# Designing a nanobody against Synaptotagmin-14

The target is a C2 domain of mouse Synaptotagmin-14.

Target sequence: KYGTLDVTFDYDSERQKLLVTVTAVTDIPTYNRTGGNSWQVHLVLLPIKKQRAKTSIQRGPCPVFTETFKFNHVESEMIGNYAVRFRLYGVHRMKKEKIVGEKIFYLTKLNLQGKMSLPV

Starting nanobody (both chains are numbered sequentially): QVQLQESGGGLVQAGGSLRLSCAASGTKVSDRESGWYRQAPGKEREFVATIFLLGSTFYADSVKGRFTISRDNAKNTVYLQMNSLKPEDTAVYYCAVDNSPNGNDYYWGQGTQVTVSS

Co-folded model of the target and the binder:
Amino acid sequence: KYGTLDVTFDYDSERQKLLVTVTAVTDIPTYNRTGGNSWQVHLVLLPIKKQRAKTSIQRGPCPVFTETFKFNHVESEMIGNYAVRFRLYGVHRMKKEKIVGEKIFYLTKLNLQGKMSLPV
Amino acid sequence: QVQLQESGGGLVQAGGSLRLSCAASGTKVSDRESGWYRQAPGKEREFVATIFLLGSTFYADSVKGRFTISRDNAKNTVYLQMNSLKPEDTAVYYCAVDNSPNGNDYYWGQGTQVTVSS
């Protein structure tokens, strides 16, 4: 576990549009907070991976993003074939981005809640 | 350069099982997302399964519970275990390995035929 990702999903089946809001990452372990302590979340709509998004880079032990991203052409009849891949990156000055955590959220689970806390 | 060689296809009766293998060279499967896709005659290529960098998996709804993707990093090989096969699983199966660090494109194999008779 590398932290907890707070996200919100809003799916409009008529317009085939999925909005994903990345609110924050919390509970990042102290041993993962070395160096720059800067974070970014990457989103990819699966399986095709053509639609992708990145949050701004936010600092601190609990980075707050509050950024909303749109994914188009998300067909309701094919909802079981879609997922969003979240990756938490540690961003270090003068170094490559490092993948710290990863979570796959299946869109079939949208029936549960629009707001989710996802361990990464 | 990068080559993906699928194997393990063949003819099998409905209800049977097959294990597909994808041996990779010129790239490491441990550093990349890998997956399986399939294409039946007259149809578009469709997603079957993916295994991600940290080992999480994702399956198409039509195969969930019947197919299992796995990876052997020492052999640089990706597998697809296909159980409880149905005639509608008949297709050419393609291995795909992520072509970039962020997964913008794939390396593809040549495919292996799977035929499920009723």
């Amino acid at each position: 576990k590398y932290g907890t990702l707070d996200v919100t999903f809003d799916y409009d089946s008529e317009r085939q549009k999925l909005l994903v809001t990345v609110t924050a990452v919390t509970d990042i372990p102290t041993y993962n907070r070395t160096g720059g302590n800067s974070w970014q979340v990457h989103l990819v709509l699966l399986p095709i991976k053509k639609q992708r998004a990145k949050t701004s880079i936010q600092r601190g032990p609990c980075p707050v993003f509050t950024e909303t991203f749109k994914f188009n052409h998300v067909e309701s009849e094919m909802i079981g074939n879609y997922a969003v891949r979240f990756r938490l990156y540690g961003v270090h000055r003068m170094k490559k981005e490092k993948i710290v955590g990863e979570k796959i959220f299946y869109l079939t689970k949208l029936n549960l809640q629009g707001k989710m806390s996802l361990p990464v | 350069q990068v080559q993906l060689q699928e194997s393990g296809g063949g003819l099998v009766q409905a209800g049977g099982s097959l294990r597909l293998s994808c041996a990779a060279s010129g790239t490491k499967v441990s550093d990349r997302e890998s997956g399986w896709y399939r294409q039946a005659p007259g149809k578009e290529r469709e997603f079957v399964a993916t295994i991600f960098l940290l080992g999480s998996t994702f399956y198409a709804d039509s195969v969930k519970g019947r197919f299992t993707i796995s990876r052997d990093n020492a052999k640089n090989t990706v597998y697809l275990q296909m159980n409880s096969l149905k005639p509608e699983d008949t297709a050419v199966y393609y291995c795909a390995v992520d072509n970039s660090p962020n997964g913008n494109d794939y390396y593809w194999g040549q495919g292996t035929q799977v035929t499920v008779s009723s």

All structures and binding effects described here are computed predictions, and none has been measured.

## The binder's loops and the target's charged face

Round 1. Can N to T at position 99 be regarded as beneficial for engaging the target? The binder's N99, in CDR3, has no stable contact with it.

Result: No, it is predicted to be inconsequential, and the starting design remains the incumbent, or best so far. T99 also makes no stable contact, and new ones elsewhere, with target I104 and Y106, bring no clear advantage.

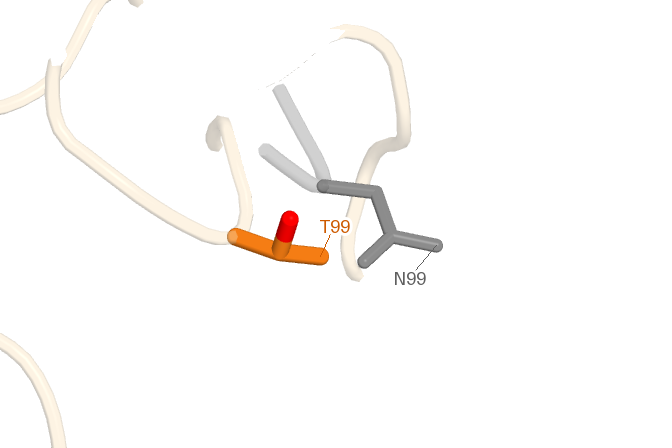
N to T at position 99, with no target residue near enough to draw; close-ups show old side chains in gray, new ones in orange and target residues in blue. Only one of the repeated predictions is pictured each time, with dashes for its possible hydrogen bonds; the text goes by what most predictions agree on, which may be fewer bonds.

Round 2. Do E to S at position 33 and S to Y at position 56 reduce affinity? In CDR1, E33 forms salt bridges with target K49, R85 and R87, close to the like-charged E102. In CDR2, S56 grazes target I104.

Result: Yes, predicted affinity decreases. No reliable binding pose emerges. Removing an acid from a basic patch is a plausible cause, though the bulky tyrosine could also contribute.

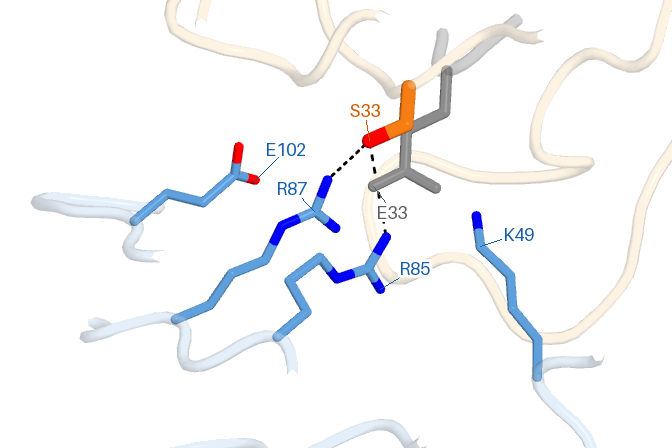
E to S at position 33, with target K49, R85, R87 and E102.

## CDR2 and the target's sheet

Round 3. Should F to R at position 52, T to L at position 57 and F to M at position 58 be considered a gain-of-binding variant? F52 rests against target L46, R85, E102 and I104. T57 has a backbone hydrogen bond to target Y106, and F58 lies against target L46, P47, Y82, A83 and Y106.

Result: No, it is predicted to lose binding. The model cannot place it confidently. Both rings leave a largely nonpolar surface, and the new arginine may repel target R85.

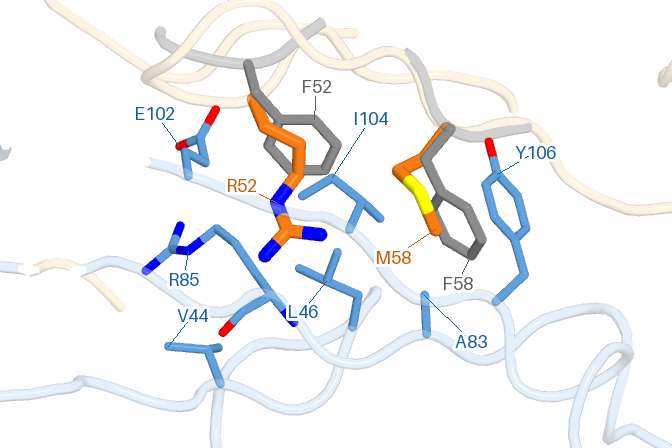
F to R at position 52 and F to M at position 58, overlaid on the earlier pose, near target L46, R85, I104 and Y106.

Round 4. Do F to L at position 52, S to D at position 56 and P to V at position 101 damage the interface? F52 covers target L46, R85, E102 and I104, while S56 brushes target I104 and P101 brushes target R87.

Result: Yes, modelled binding suffers. Again the pose is uncertain. Leucine may underfill the ring's space, or the new acid may repel target E102.

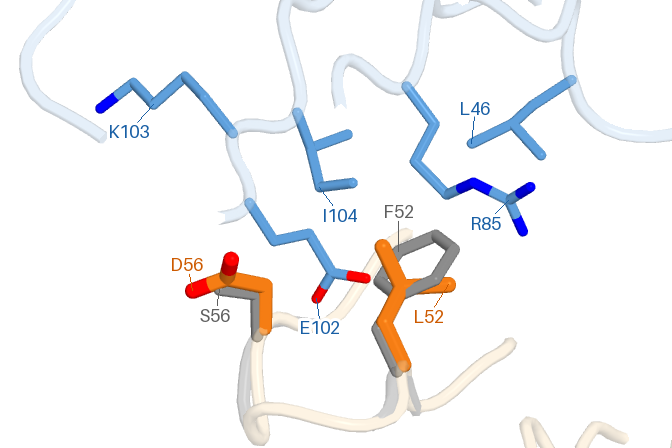
F to L at position 52 and S to D at position 56, overlaid on the earlier pose, near target L46, R85, E102 and I104.

## The target's basic patch

Round 5. Can E to D at position 33 and N to D at position 102 be regarded as beneficial? E33 pairs with target K49, R85 and R87. N102 hydrogen-bonds to target Y89 and has a backbone hydrogen bond with target R52.

Result: Yes, the pair is predicted to help, and it becomes the incumbent. D33 keeps the same partners, while D102 retains its hydrogen bonds and adds salt bridges to target R85 and R87. Extra negative charge probably suits this patch, although neither edit is tested alone.

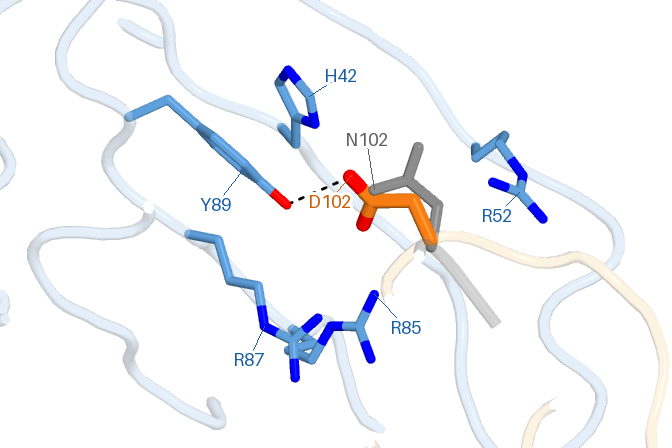
N to D at position 102, with target H42, R52, R85, R87 and Y89.

Round 6. Does G to R at position 103 reduce affinity? G103 has a backbone hydrogen bond with target R52.

Result: No, computed affinity seems steady, and the incumbent stays. R103 keeps the bond, and its side chain finds no partner, which may explain the tolerance. Binder D102 loses its bond to target Y89, while F58 gains contact with target I104.

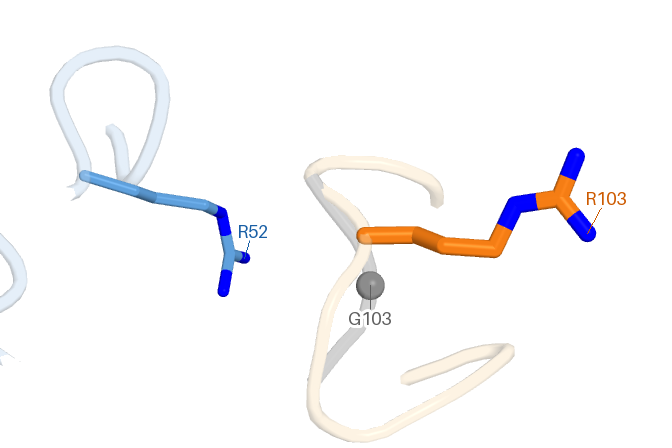
G to R at position 103, with target R52.

## CDR2 beside target I99

Round 7. Should L to Y at position 53 be considered a gain-of-binding edit? L53 leans on target I99.

Result: No, predicted binding is neutral, so the edit is dropped. Y53 leans on the same residue, and the larger ring apparently adds little.

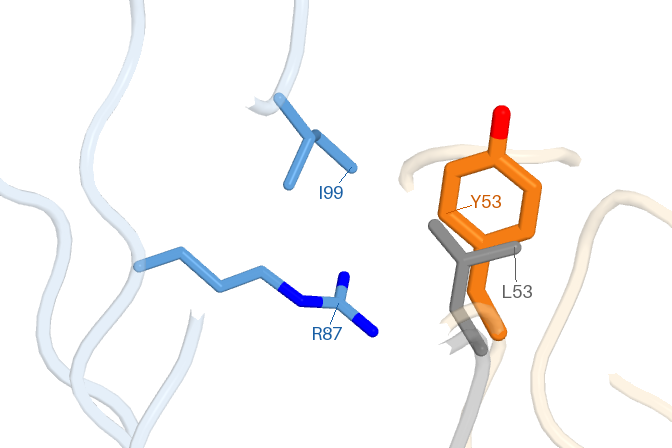
L to Y at position 53, with target R87 and I99.

Round 8. Does L to I at position 53 damage the interface? The incumbent's leucine still sits against target I99.

Result: No, it is predicted to benefit binding and is carried forward. I53 only skims target R87, I99 and E102. However, binder S56 and F58 now meet target I104, and the backbone bond to target Y106 passes from binder T57 to Y59. Branching near the backbone may reseat the loop, but similar shifts occur in neutral rounds, so the contacts leave the gain unexplained.

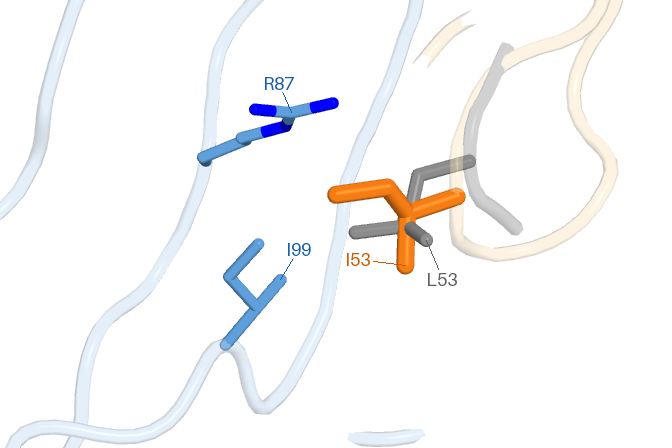
L to I at position 53, with target R87 and I99.

## The tip of CDR3 and its CDR2 neighbors

Round 9. Can N to T at position 99, P to D at position 101 and N to P at position 104 be regarded as beneficial? N99 has no stable partner, P101 grazes target R87, and N104 lightly touches target K49 and R52.

Result: Yes, predicted binding improves, and all three join the incumbent. D101 gains a backbone hydrogen bond with target R87, P104 rests on target K50, and binder D102 adds a salt bridge to target K54. T99 still has no partner and was neutral alone, so the added acid and relocated proline are the likelier contributors.

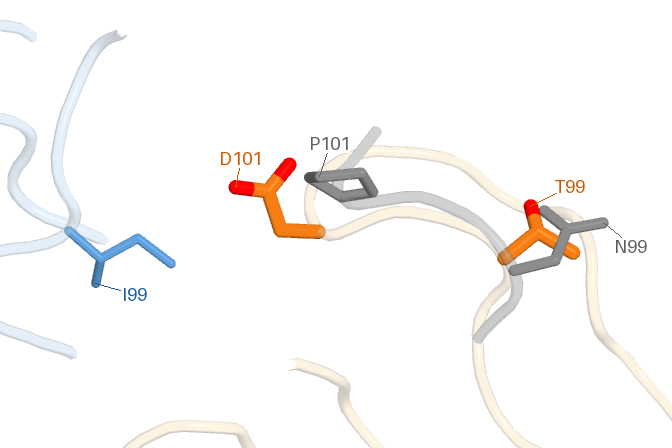
P to D at position 101 and N to T at position 99, with target I99.

Round 10. Do L to T at position 54, T to V at position 57 and D to E at position 102 reduce affinity? L54 covers target I99, G101 and E102, with a backbone hydrogen bond to the last. T57 skims target I104 and Y106, and D102 now pairs with target R52 and K54.

Result: Yes, modelled affinity decreases. T54 contacts only target E102, binder E102 keeps only the K54 salt bridge, and D101 loses its bond to target R87. V57 gains a backbone bond to target Y106, apparently too little to offset the lost packing and charge pairing.

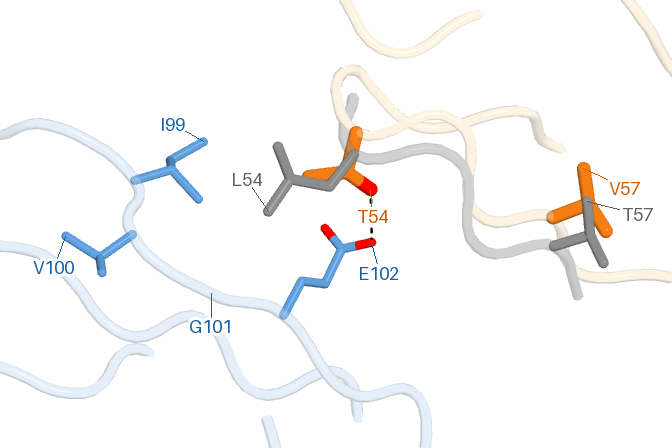
L to T at position 54 and T to V at position 57, with target I99, V100, G101 and E102.

Round 11. Should F to L at position 52, T to S at position 57 and P to A at position 104 be considered a gain-of-binding variant? F52 sits against target L46, R85 and I104, T57 skims target I104 and Y106, and P104 rests on target K50.

Result: No, the predicted loss is large. L52 no longer reaches target L46, and A104 merely brushes target K49 and R52, although S57 gains a backbone bond to target Y106. Poorer packing and a looser CDR3 may compound each other.

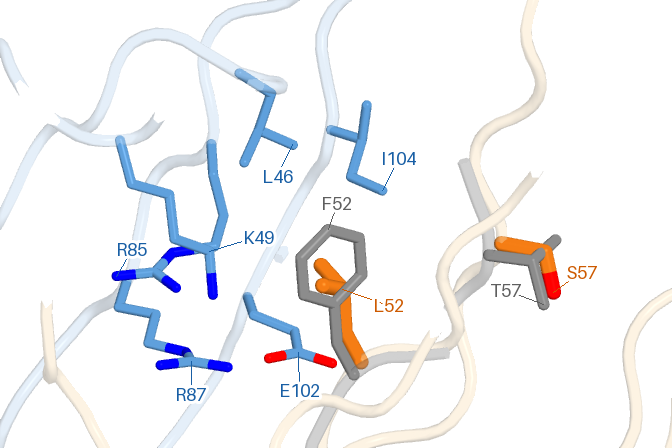
F to L at position 52 and T to S at position 57, with target L46, R85, E102 and I104.

Round 12. Do D to E at position 98 and D to I at position 101 damage the interface? D98 forms a salt bridge with target K49, and D101 has a backbone bond with target R87.

Result: Yes, binding is expected to suffer. E98 preserves its salt bridge, but I101 loses the bond and only grazes target I99. Binder D102 trades target K54 for R85 and R87, and G103 lets go of target R52. Removing the acid at 101 may unsettle the loop.

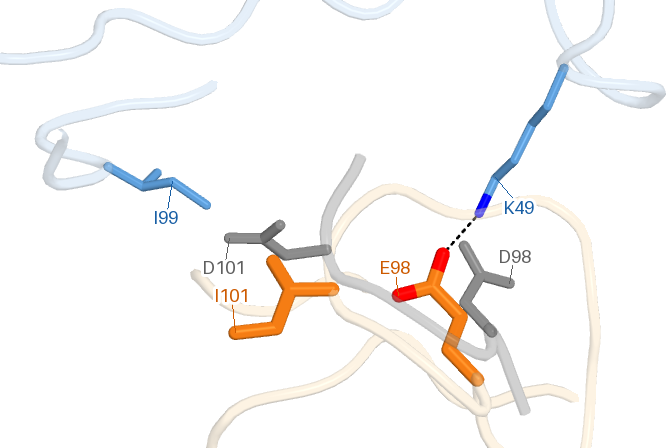
D to I at position 101 and D to E at position 98, with target K49 and I99.

## Around target L46 and K49

Round 13. Can F to G at position 52 be regarded as beneficial? The ring lies against target L46, R85 and I104.

Result: No, it is predicted to be detrimental. G52 has only faint contact with target R87 and E102, and binder D61 loses its backbone bond to target N81. New hydrogen bonds from binder S56 to target E102 apparently cannot replace the ring's packing.

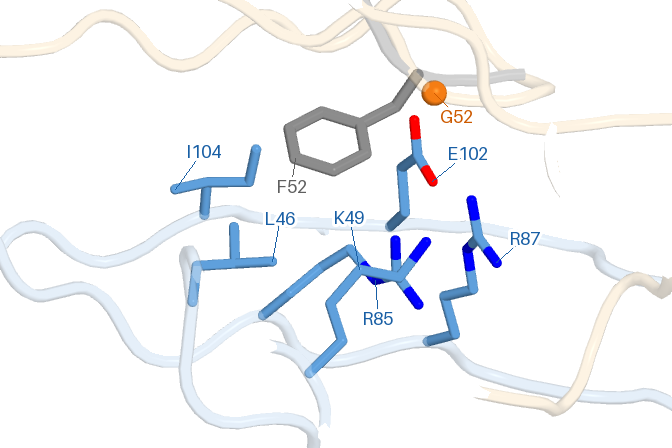
F to G at position 52, with target L46, R85, R87, E102 and I104.

Round 14. Does Y to D at position 106 reduce affinity? The binder's Y106, in CDR3, lightly touches target P47, I48 and K49.

Result: Yes, predicted affinity falls. D106 finds no lasting partner, so in this setting the edit seems to give up weak contacts for nothing.

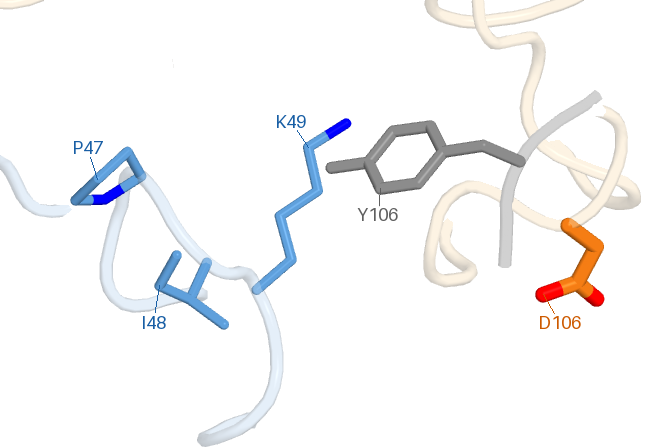
Y to D at binder position 106, with target P47, I48 and K49.

Round 15. Should P to Y at position 104 be considered a gain-of-binding edit? P104 rests on target K50.

Result: No, it loses binding in the model. Y104 lies against target R52, and binder D102 loses its salt bridges to target R52 and K54. Proline may hold the loop in a shape that presents this acid well.

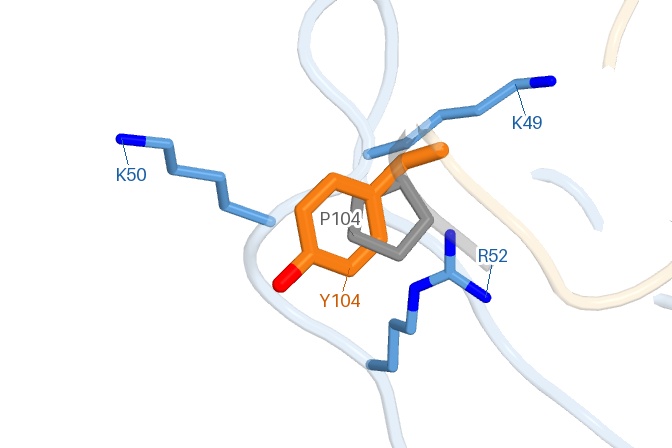
P to Y at position 104, with target K49, K50 and R52.

## CDR2 across the sheet, with CDR3 alongside

Round 16. Do L to F at position 54, D to A at position 98 and Y to D at position 106 damage the interface? L54 covers target I99, G101 and E102, D98 pairs with target K49, and binder Y106 skims target P47, I48 and K49.

Result: No, they are predicted to benefit binding, giving a new incumbent. F54 keeps leucine's contacts and also reaches target Y2, while binder D101 gains a backbone bond with target Y89. A98 has no stable contact, and D106 takes over target K49 from both D98 and D33. Since D106 was unfavorable alone, removing D98 may free the lysine for it, or F54 may outweigh its cost.

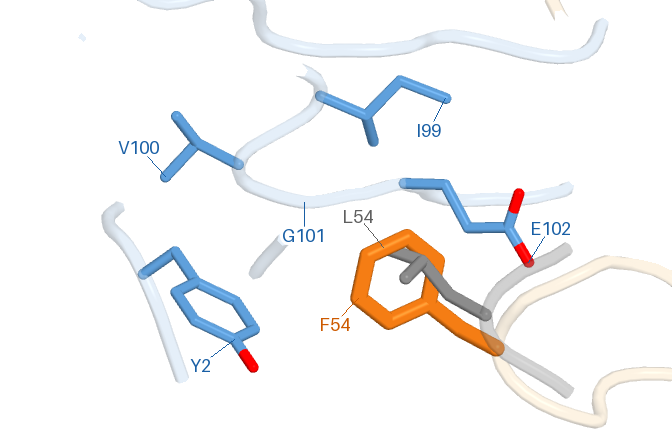
L to F at position 54, with target Y2, I99, V100, G101 and E102.

Round 17. Can F to R at position 52, F to D at position 54 and F to L at position 58 be regarded as beneficial? F52 meets target L46, R85 and I104, and F54 meets target Y2, I99, G101 and E102. F58 spans target L46, P47, N81, Y82, A83 and Y106.

Result: No, they are predicted to be highly detrimental. No dependable pose is found. The edits strip away aromatic packing and probably put like charges near target R85 and E102.

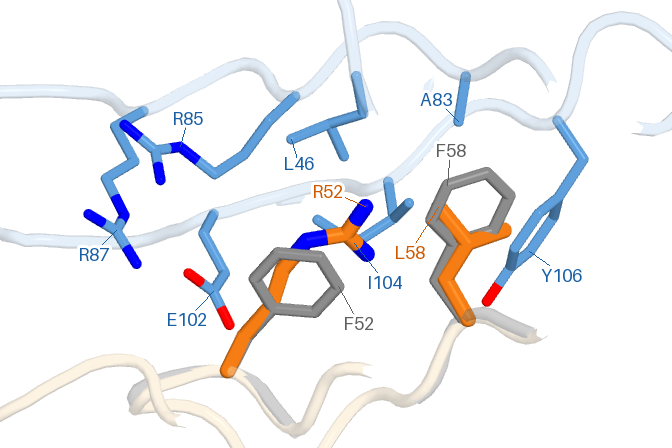
F to L at position 58 and F to R at position 52, overlaid on the earlier pose, near target L46, A83, R85, I104 and Y106.

Round 18. Do F to A at position 54 and D to E at position 101 reduce affinity? F54 covers target Y2, I99, G101 and E102. D101 hydrogen-bonds with target R87 and Y89 and rests on target I99.

Result: Yes, computed affinity decreases. A54 reaches only target E102, binder E101 loses the bonds to target Y89, and D102 swaps target K54 for R85. Either the lost ring or the longer acid could be responsible.

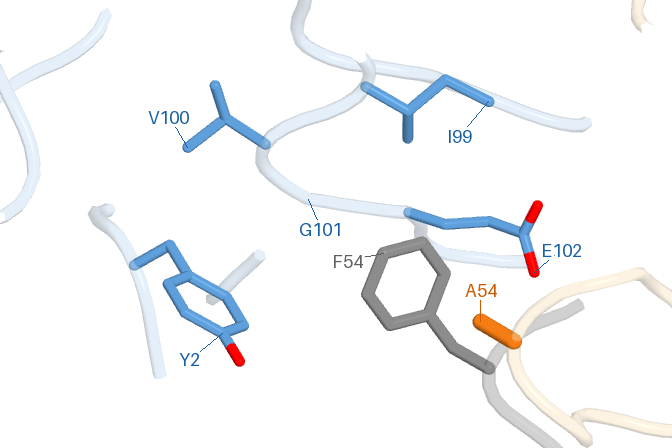
F to A at position 54, with target Y2, I99, V100, G101 and E102.

Round 19. Should F to I at position 58 be considered a gain-of-binding edit? F58 spans target L46, P47, N81, Y82, A83 and Y106.

Result: No, it is predicted to lose binding. I58 keeps target L46, P47 and Y106 but misses N81, Y82 and A83. Being nonpolar seems insufficient here without the ring's reach.

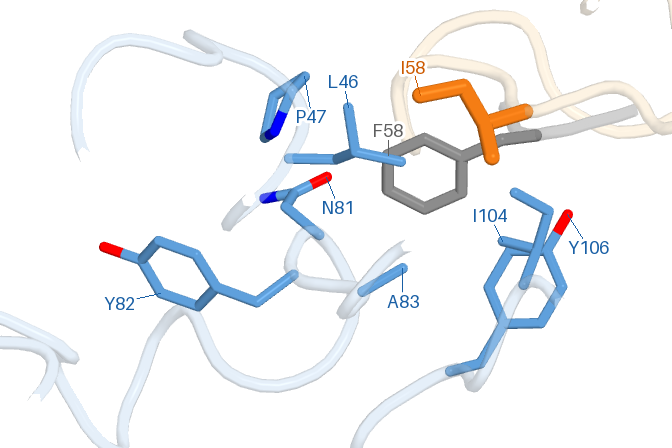
F to I at position 58, with target L46, P47, N81, Y82, A83 and Y106.

## The whole interface

The best design is the incumbent from round 16, which carries the edits of rounds 5, 8, 9 and 16. Its modelled interface is confident, and it is predicted to bind far better than the starting nanobody.

Final sequence: QVQLQESGGGLVQAGGSLRLSCAASGTKVSDRDSGWYRQAPGKEREFVATIFIFGSTFYADSVKGRFTISRDNAKNTVYLQMNSLKPEDTAVYYCAVATSDDGPDDYWGQGTQVTVSS

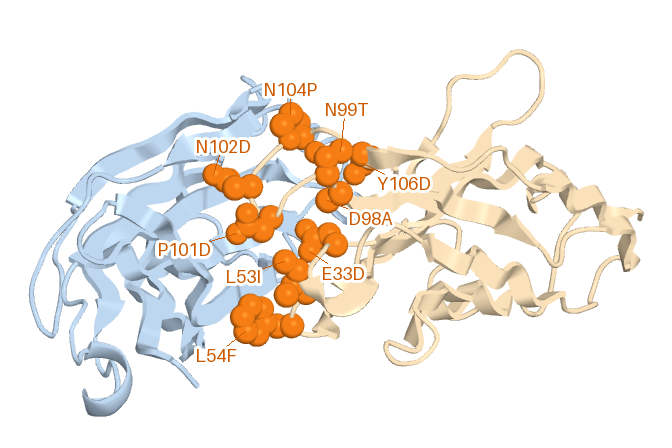
The final complex, with the target in pale blue, the binder in pale orange and side chains that differ from the start as orange spheres.

## What this target wants from a binder

The predictions favor aromatic packing from CDR2: F52 against target L46, R85 and I104, F54 across target Y2, I99, G101 and E102, and F58 between target L46 and Y106. Single edits support the rings at 52 and 58, whereas the evidence at 54 comes from combinations. At 53, isoleucine is preferred to leucine or tyrosine. In the framework, F47 meets target P47, and D61 and K64 contact the helix at target G80 and N81, though none of these is varied.

The predictions also favor short acids facing the target's basic residues: D33 at target R85 and R87, D101 hydrogen-bonded to target R87 and Y89, and D102 at target R52 and K54. Proline at 104 appears to support this arrangement. D106 pairs with target K49, but is favored only in the company of A98 and F54. Positions 99 and 103 tolerate the substitutions tried.

The models argue against shrinking or charging the CDR2 phenylalanines, replacing P104, or adding an acid that has no partner. Variants that remove the acid at 33 or 101, or lengthen it at 101 or 102, also fare worse, although each carries other edits that may share the blame.